# Substitutions in a minibinder against a Fis-family regulator

The target was a sigma54-specific, two-component transcriptional regulator of the Fis family from Prolixibacteraceae, possibly just one domain of it: MKVLVIDDEINFTEEIEEFLLNQGYISFTANNVHKGRAILKSQDIDLLILDVRLKGISGLDILKEVKQSYPKLEVIIVSAHGDMETVITALRNGAIDYLKKPFRHTDIQIAIQRTRKFLDLQRVIKNMEEKTSLISKTCKKRSSAISLAKVNKSRIFWNWP

The starting design was a two-helix minibinder of 63 residues: MSKIVRIALKLLRIFTNFESAMSIAERFAEEGQDEEEVEEFVEEKLEEALDQLEDVLEEFKSA

Predicted structure:
């Protein structure tokens, strides 16, 4: 999983980068929005950890921008000032989680692990579609000579009644 | 076929978002955030998740 941290606090970005490395993630850091946008354009980032307060622009505005431009990108918002309205706005704009600074390493660990679990399960579900499509094509080729269709509705796709 | 996968992905998103919201609520409660605000947040997120689940179920039933 590739993680980008955008925050103008160098001590924070260094701390999070060290944490991500110890967890086995590939990390990138940006201390301003311009560098952050450049990394997003040049790298396939899976998770963005984004501070709300950046010089010249709100991180909530960046959240809207990146979710529109990179729909598959997951975003965790971090902020020193976290009232409930700000949290609600972040979640409504598509953030997967929100952390109020200062937070414990366990808090960010849980948020990152939830994001990884989500992305892993999303990949599994999409892979099942790919596999089912191949089975359906095979069955259609055979069904011009044989009866068919029940293979297309594997029990794997019906995890719920 | 893509209908089933689309529904599964929507369910995954709904449950993930709700889990995140509950984790946020727990952290606010631990930090001493006003109990009524935390309860209102939890109720709003539960209501949103239930509304989204209803929409997914209607899509599934509409075959």
């Amino acid at each position: 999983m590739k993680v980008l941290v955008i925050d103008d606090e160098i001590n924070f970005t260094e701390e999070i980068e060290e944490f991500l490395l110890n967890q086995g993630y590939i990390s990138f850091t940006a201390n301003n929005v311009h560098k952050g946008r450049a990394i997003l354009k040049s790298q396939d980032i899976d998770l963005l950890i984004l501070d709300v307060r950046l010089k010249g622009i709100s991180g909530l505005d960046i959240l809207k921008e990146v979710k529109q431009s990179y729909p598959k990108l997951e975003v965790i918002i971090v902020s020193a000032h976290g009232d409930m309205e700000t949290v609600i706005t972040a979640l409504r704009n598509g953030a997967i989680d929100y952390l109020k600074k200062p937070f414990r390493h366990t808090d960010i660990q849980i948020a990152i692990q939830r994001t990884r679990k989500f992305l892993d399960l999303q990949r599994v579900i999409k892979n099942m579609e790919e596999k089912t499509s191949l089975i359906s094509k095979t069955c259609k080729k055979r069904s011009s000579a044989i009866s068919l269709a029940k293979v297309n509705k594997s029990r794997i796709f019906w995890n719920w009644p | 076929m893509s209908k089933i996968v689309r529904i599964a992905l929507k369910l995954l998103r709904i449950f993930t978002n709700f889990e995140s919201a509950m984790s946020i609520a727990e952290r606010f409660a631990e930090e001493g955030q006003d109990e009524e605000e935390v309860e209102e947040f939890v109720e709003e997120k539960l209501e949103e998740a239930l509304d989204q689940l209803e929409d997914v179920l209607e899509e599934f039933k509409s075959a």

The site on the target included a helical patch around Met84, Val87, Ile88 and Leu91, a strand from Asp97 to Lys100, and a helical face from Arg114 to Glu129. The binder laid its first helix across these, with Phe41 reaching in from its second.

All structures and outcomes here were computed, and none was measured. Each variant was built from and compared with the reference, the best design up to that point.

## 1. R13Q

R13Q, in the binder's first helix, was predicted to weaken binding greatly. Arg13 had formed a salt bridge with the target's Glu74 and leaned on its Phe118. Glutamine kept the Phe118 contact and removed a like-charge pairing with the target's Lys67, but gave up the bridge, which probably mattered more. The binder's Met1 also left the target's Glu129.

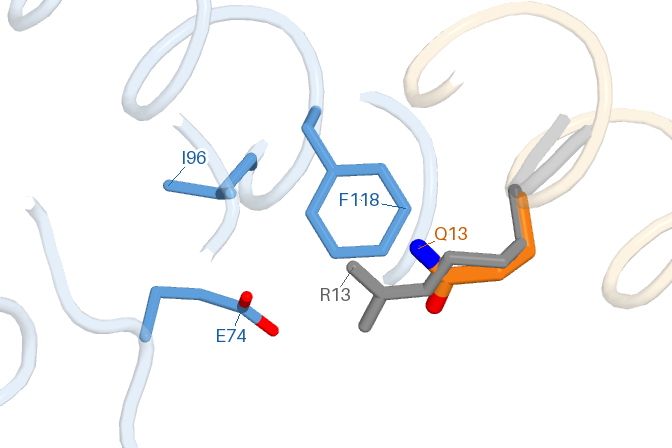
R13Q near the target's Glu74, Ile96 and Phe118, with the old side chain gray, the new one orange and target residues blue. The close-ups each come from a single predicted structure, whose polar contacts are dashed; a bond that most other predictions lack is treated as absent in the text.

## 2. L9N/S23E

With L9N/S23E, the design was far less likely to bind, by the model, and could not be placed reliably on the target. Leu9 had rested against the target's Gln122, Ile125 and Lys126, while Ser23 only grazed its Arg114. A short, polar asparagine would replace leucine's nonpolar surface poorly, although the two substitutions were not tested separately.

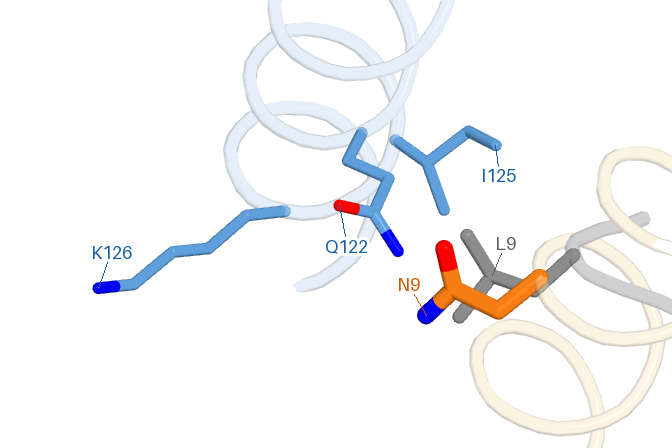
L9N beside the target's Gln122, Ile125 and Lys126.

## 3. F60M

F60M left predicted binding about the same. Neither side chain at this position, late in the second helix, held a steady contact with the target. The binder's Met1 again lost the target's Glu129, suggesting that this contact was dispensable.

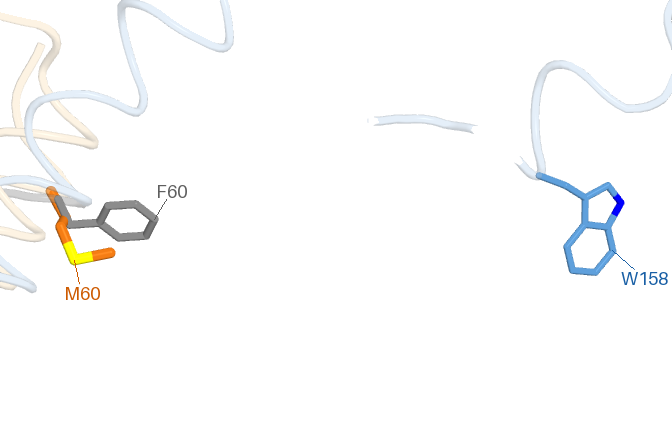
F60M with the target's Trp158.

## 4. S2G/R27I/V38A

S2G/R27I/V38A was expected to be a much weaker binder, and its position on the target was uncertain. Arg27 had engaged the target's strand through a salt bridge to Asp97, a hydrogen bond to the Tyr98 backbone and contact with Leu99. Isoleucine's side chain can make neither polar interaction. The binder's Ser2 and Val38 had been marginal contacts, so R27I was the likeliest cause, though unproven.

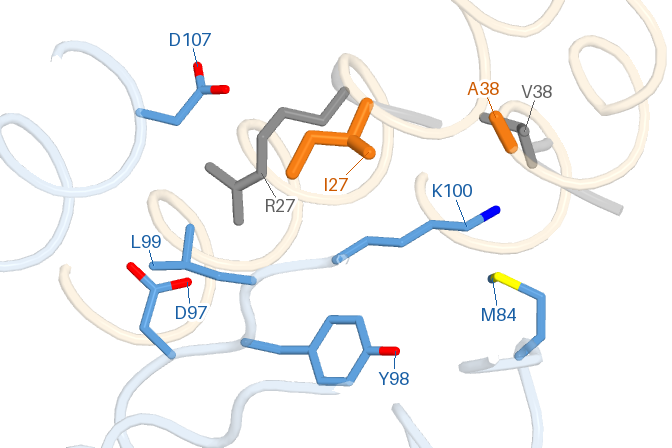
R27I and V38A with the target's Met84, Asp97, Tyr98, Leu99, Lys100 and Asp107.

## 5. V5Y/T16V/I24F

V5Y/T16V/I24F was computed to be highly unfavorable and gave no trustworthy binding geometry. All three positions had faced the target: Val5 met its Ile125 and Glu129, Thr16 its Ile96, Arg114 and Phe118, and Ile24 its Val87, Leu91 and Tyr98. The two new rings may have crowded the interface, or the threonine hydroxyl may have been missed.

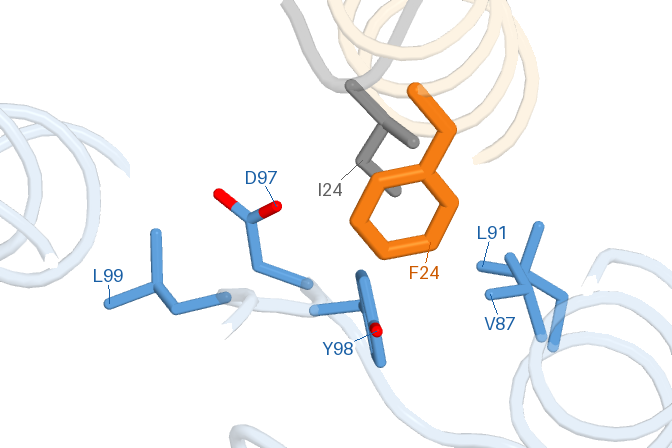
I24F among the target's Val87, Leu91, Asp97, Tyr98 and Leu99.

## 6. R13Y

R13Y sharply weakened predicted binding, leaving no dependable model of the complex. Tyrosine might in principle lie against the target's Phe118, as Arg13 had, but it cannot form a salt bridge with the target's Glu74. Together with R13Q, this pointed to a need for positive charge here.

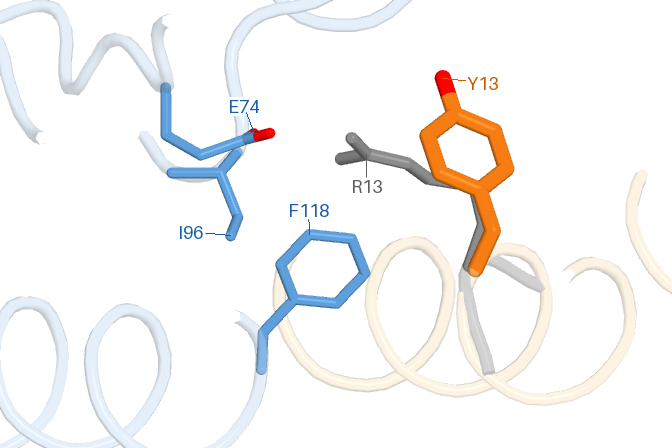
R13Y, laid onto the earlier design's pose, near the target's Glu74, Ile96 and Phe118.

## 7. F28Y

F28Y was predicted to strengthen binding. Phe28, in the first helix, had lain against the target's Met84 and Val87. Tyrosine kept both contacts, added the target's Gly82 and Lys100, and hydrogen-bonded to the Gly82 backbone. The hydroxyl apparently found a polar partner at the rim of a nonpolar patch. This variant became the reference.

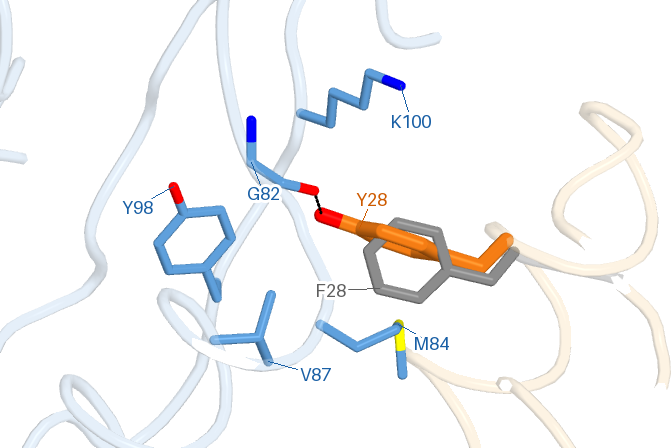
F28Y with the target's Gly82, Met84, Val87, Tyr98 and Lys100.

## 8. V5T/L57R

V5T/L57R was expected to be a stronger binder, and both substitutions were carried forward. Val5 had touched the target's Ile125 and Glu129. Threonine, similar in shape but bearing a hydroxyl, gave up Ile125 and hydrogen-bonded to Glu129, as the backbone of the binder's Ser2 now did too. Position 57 had no steady target contact either way. The new hydrogen bonds offered a plausible explanation, but L57R may have contributed.

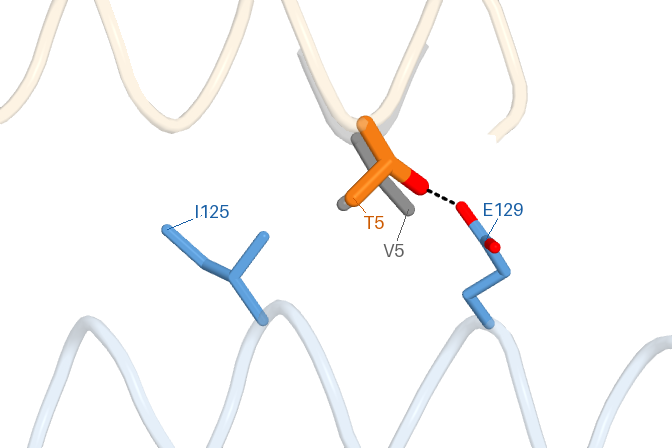
V5T beside the target's Ile125 and Glu129.

## 9. Y28S

The model rated Y28S less likely to bind. Tyr28 had hydrogen-bonded to the target's Gly82 backbone and lain against its Met84 and Lys100, whereas serine merely brushed Met84. A hydroxyl alone seemed insufficient without the ring to cover the surface and give it reach.

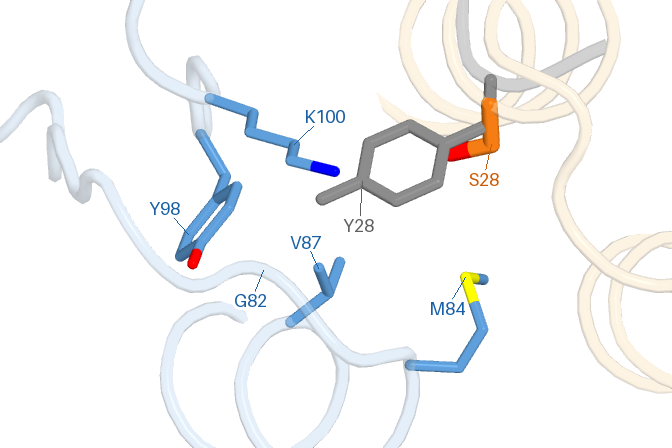
Y28S with the target's Gly82, Met84, Val87, Tyr98 and Lys100.

## 10. L12Y/E19H/E48N

L12Y/E19H/E48N was computed to be very unfavorable, with no reliable placement of the binder. Leu12 had nestled among the target's Phe118, Leu121, Gln122 and Ile125, where tyrosine may have been too bulky. The binder's Glu19 and Glu48 had formed salt bridges with the target's Arg114 and Arg92, respectively, and neither replacement was acidic. Any of the three could have been responsible.

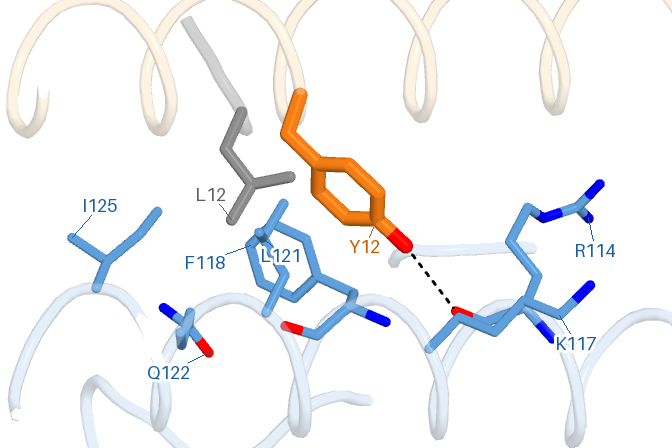
L12Y with the target's Arg114, Lys117, Phe118, Leu121, Gln122 and Ile125.

## 11. Q33R

Q33R, in the loop between the binder's helices, was predicted to weaken binding markedly. Gln33 had rested on the target's Met84; arginine instead hydrogen-bonded to the target's Gly82 backbone. The binder's Arg27 also lost contact with the target's Leu99. The new bond evidently did not compensate, though these modest shifts did not fully explain so large an effect.

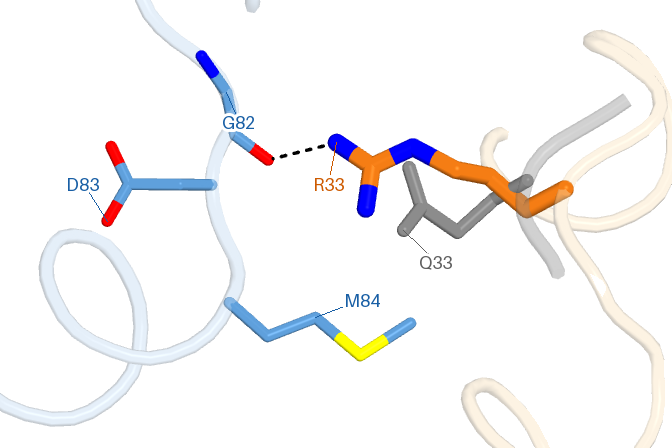
Q33R near the target's Gly82, Asp83 and Met84.

## 12. R27Q/F41L

R27Q/F41L was expected to be a far weaker binder. Gln27 lost arginine's interactions with the target's Asp97, Tyr98 and Leu99, and only skimmed its Asp107. Phe41 had covered the target's Met84, Val87, Ile88 and Leu91, but the smaller leucine reached Met84 alone. Both a polar network and a hydrophobic cluster were thinned, so the cost could not be assigned to either.

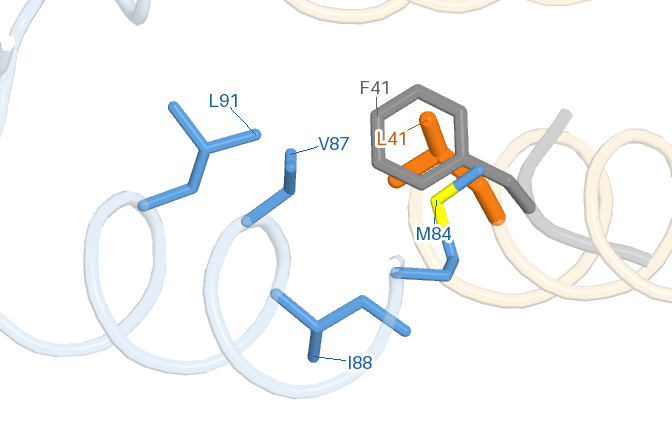
F41L facing the target's Met84, Val87, Ile88 and Leu91.

## 13. E26G/E30A/E44L

E26G/E30A/E44L was more likely to bind, by the model, and became the reference. Position 26 had no steady target contact before or after. Ala30 gave up a salt bridge with the target's Arg104, and Leu44 gave up one with its Arg92 while staying against its Ile88. Leucine may have suited that nonpolar neighbor better than glutamate, but the contacts did not establish the source of the gain. Those two bridges, at least, appeared expendable.

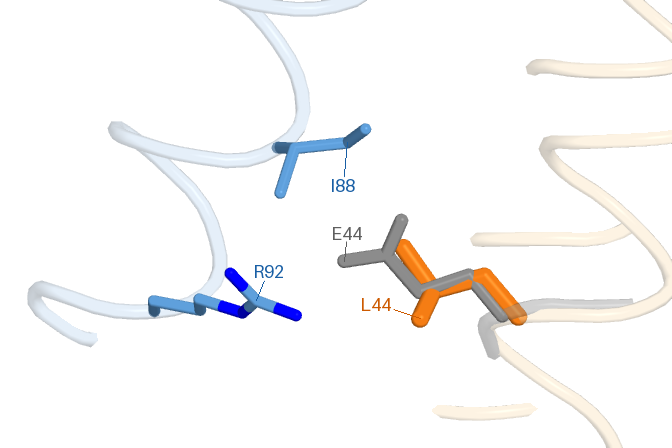
E44L beside the target's Ile88 and Arg92.

## 14. I4L

I4L made no appreciable difference to predicted binding and was not kept. Neither isomer, early in the first helix, engaged the target steadily. The binder's Ser20 gained a contact with the target's Arg114, to no evident benefit.

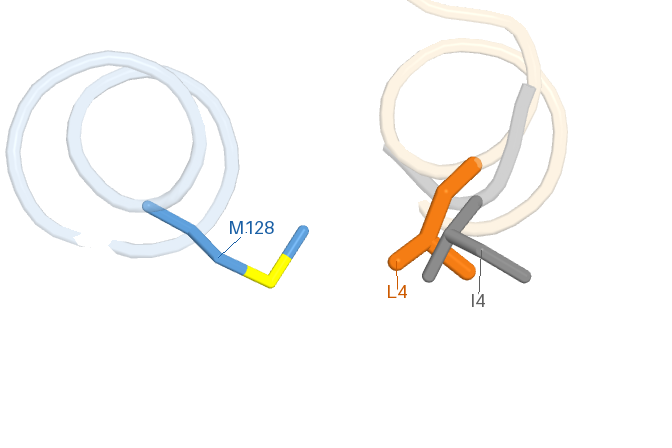
I4L with the target's Met128.

## 15. L11R/F60Y

L11R/F60Y was computed to be unfavorable. Neither position, one in each helix, had a steady target contact before or after, so the interface offered no explanation. An effect on the binder's own fold was possible, since both substitutions made a hydrophobic position more polar.

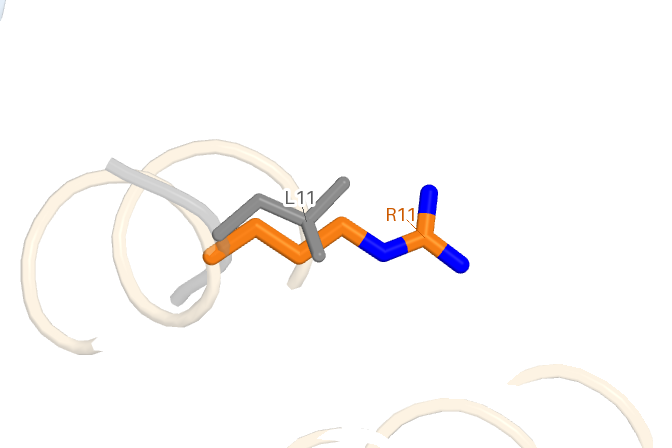
L11R, with no target residue close enough to be drawn.

## 16. L12F/R13Q/E48Q

For L12F/R13Q/E48Q, the model made binding much less likely and could not settle on a bound arrangement. The binder's two new glutamines lacked the charges that had paired with the target's Glu74 and Arg92, and a ring again replaced Leu12 beside the target's Phe118 and Leu121. R13Q alone had been very costly in the starting design, so this result said little about the other two.

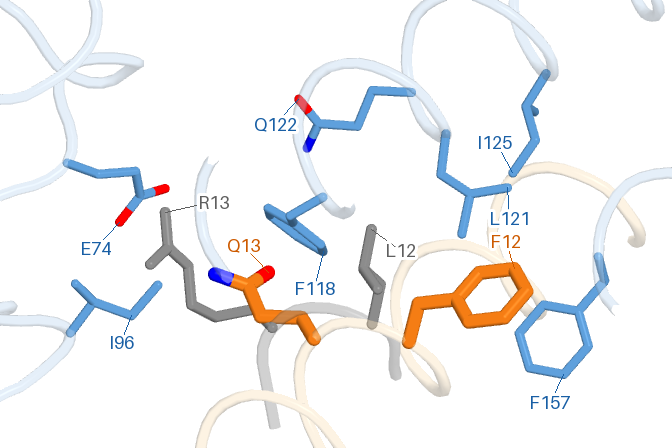
L12F and R13Q with the target's Glu74, Ile96, Phe118, Leu121, Gln122, Ile125 and Phe157.

## 17. F60Y

F60Y alone was computed to be roughly neutral and was not kept. Position 60 still made no steady target contact, though the binder's Leu12 lost the target's Ile125. This implicated L11R, alone or in combination, in the decline of variant 15.

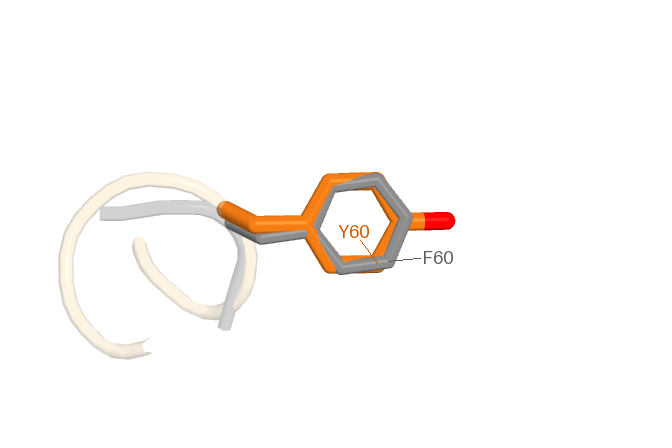
F60Y, with no target residue near enough to be shown.

## 18. M1Y/E19R/R27W

M1Y/E19R/R27W was predicted to weaken binding severely. Tyr1 lay against the target's Lys126 and Glu129, where methionine had made only glancing contact. However, Arg19 replaced the salt bridge to the target's Arg114 with like charges side by side, and Trp27 lost arginine's hold on the target's strand, only brushing its Lys100. Other contacts came and went, including a new salt bridge from the binder's Glu31 to that lysine. The losses at positions 19 and 27 probably outweighed the gains.

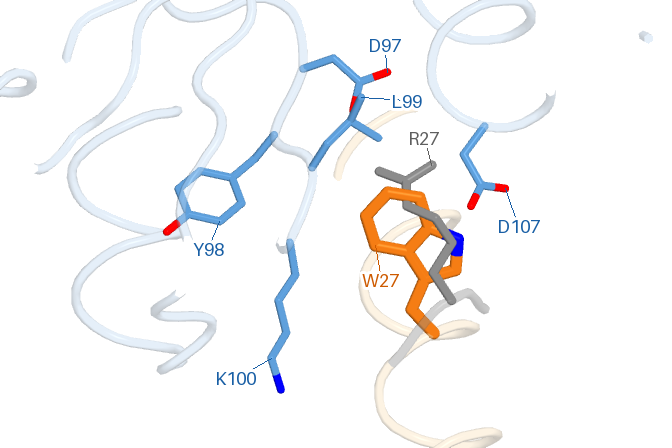
R27W with the target's Asp97, Tyr98, Leu99, Lys100 and Asp107.

## The final design and the target's preferences

The best design was variant 13, carrying V5T/E26G/F28Y/E30A/E44L/L57R. It was expected to be a much stronger binder than the start, and its interface was modelled with confidence.

Final sequence: MSKITRIALKLLRIFTNFESAMSIAGRYAAEGQDEEEVEEFVELKLEEALDQLEDVREEFKSA

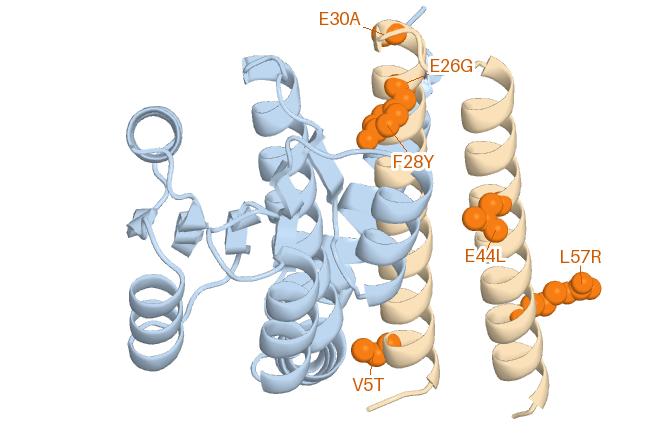
The final complex, with the target pale blue, the binder pale orange and side chains that differ from the start as orange spheres.

Single substitutions gave the clearest guidance. The predictions favored arginine at binder position 13, opposite the target's Glu74; tyrosine at 28, covering its Met84 and bonding to its Gly82 backbone; and glutamine over arginine at 33.

Combined substitutions suggested the rest. Along the target's helix from Phe118 to Lys126, the predictions favored leucines at binder positions 9 and 12. Over its patch from Met84 to Leu91, they favored the binder's Ile24 and Phe41, with Leu44 possibly helping. Among polar contacts, they supported the binder's Arg27 against the target's Asp97 and Tyr98, Glu19 against its Arg114 and, more tentatively, Glu48 against its Arg92. The binder's Thr16 and Ser20 stayed by the target's Ile96, and Ser2 hydrogen-bonded to its Glu129.

The predictions argued against removing the charges at binder positions 13 and 27, reversing the one at 19, shrinking the rings at 28 and 41, or putting rings at 12 and 24. Away from the interface, conservative changes at 4 and 60 were tolerated, but arginine at 11 appeared best avoided.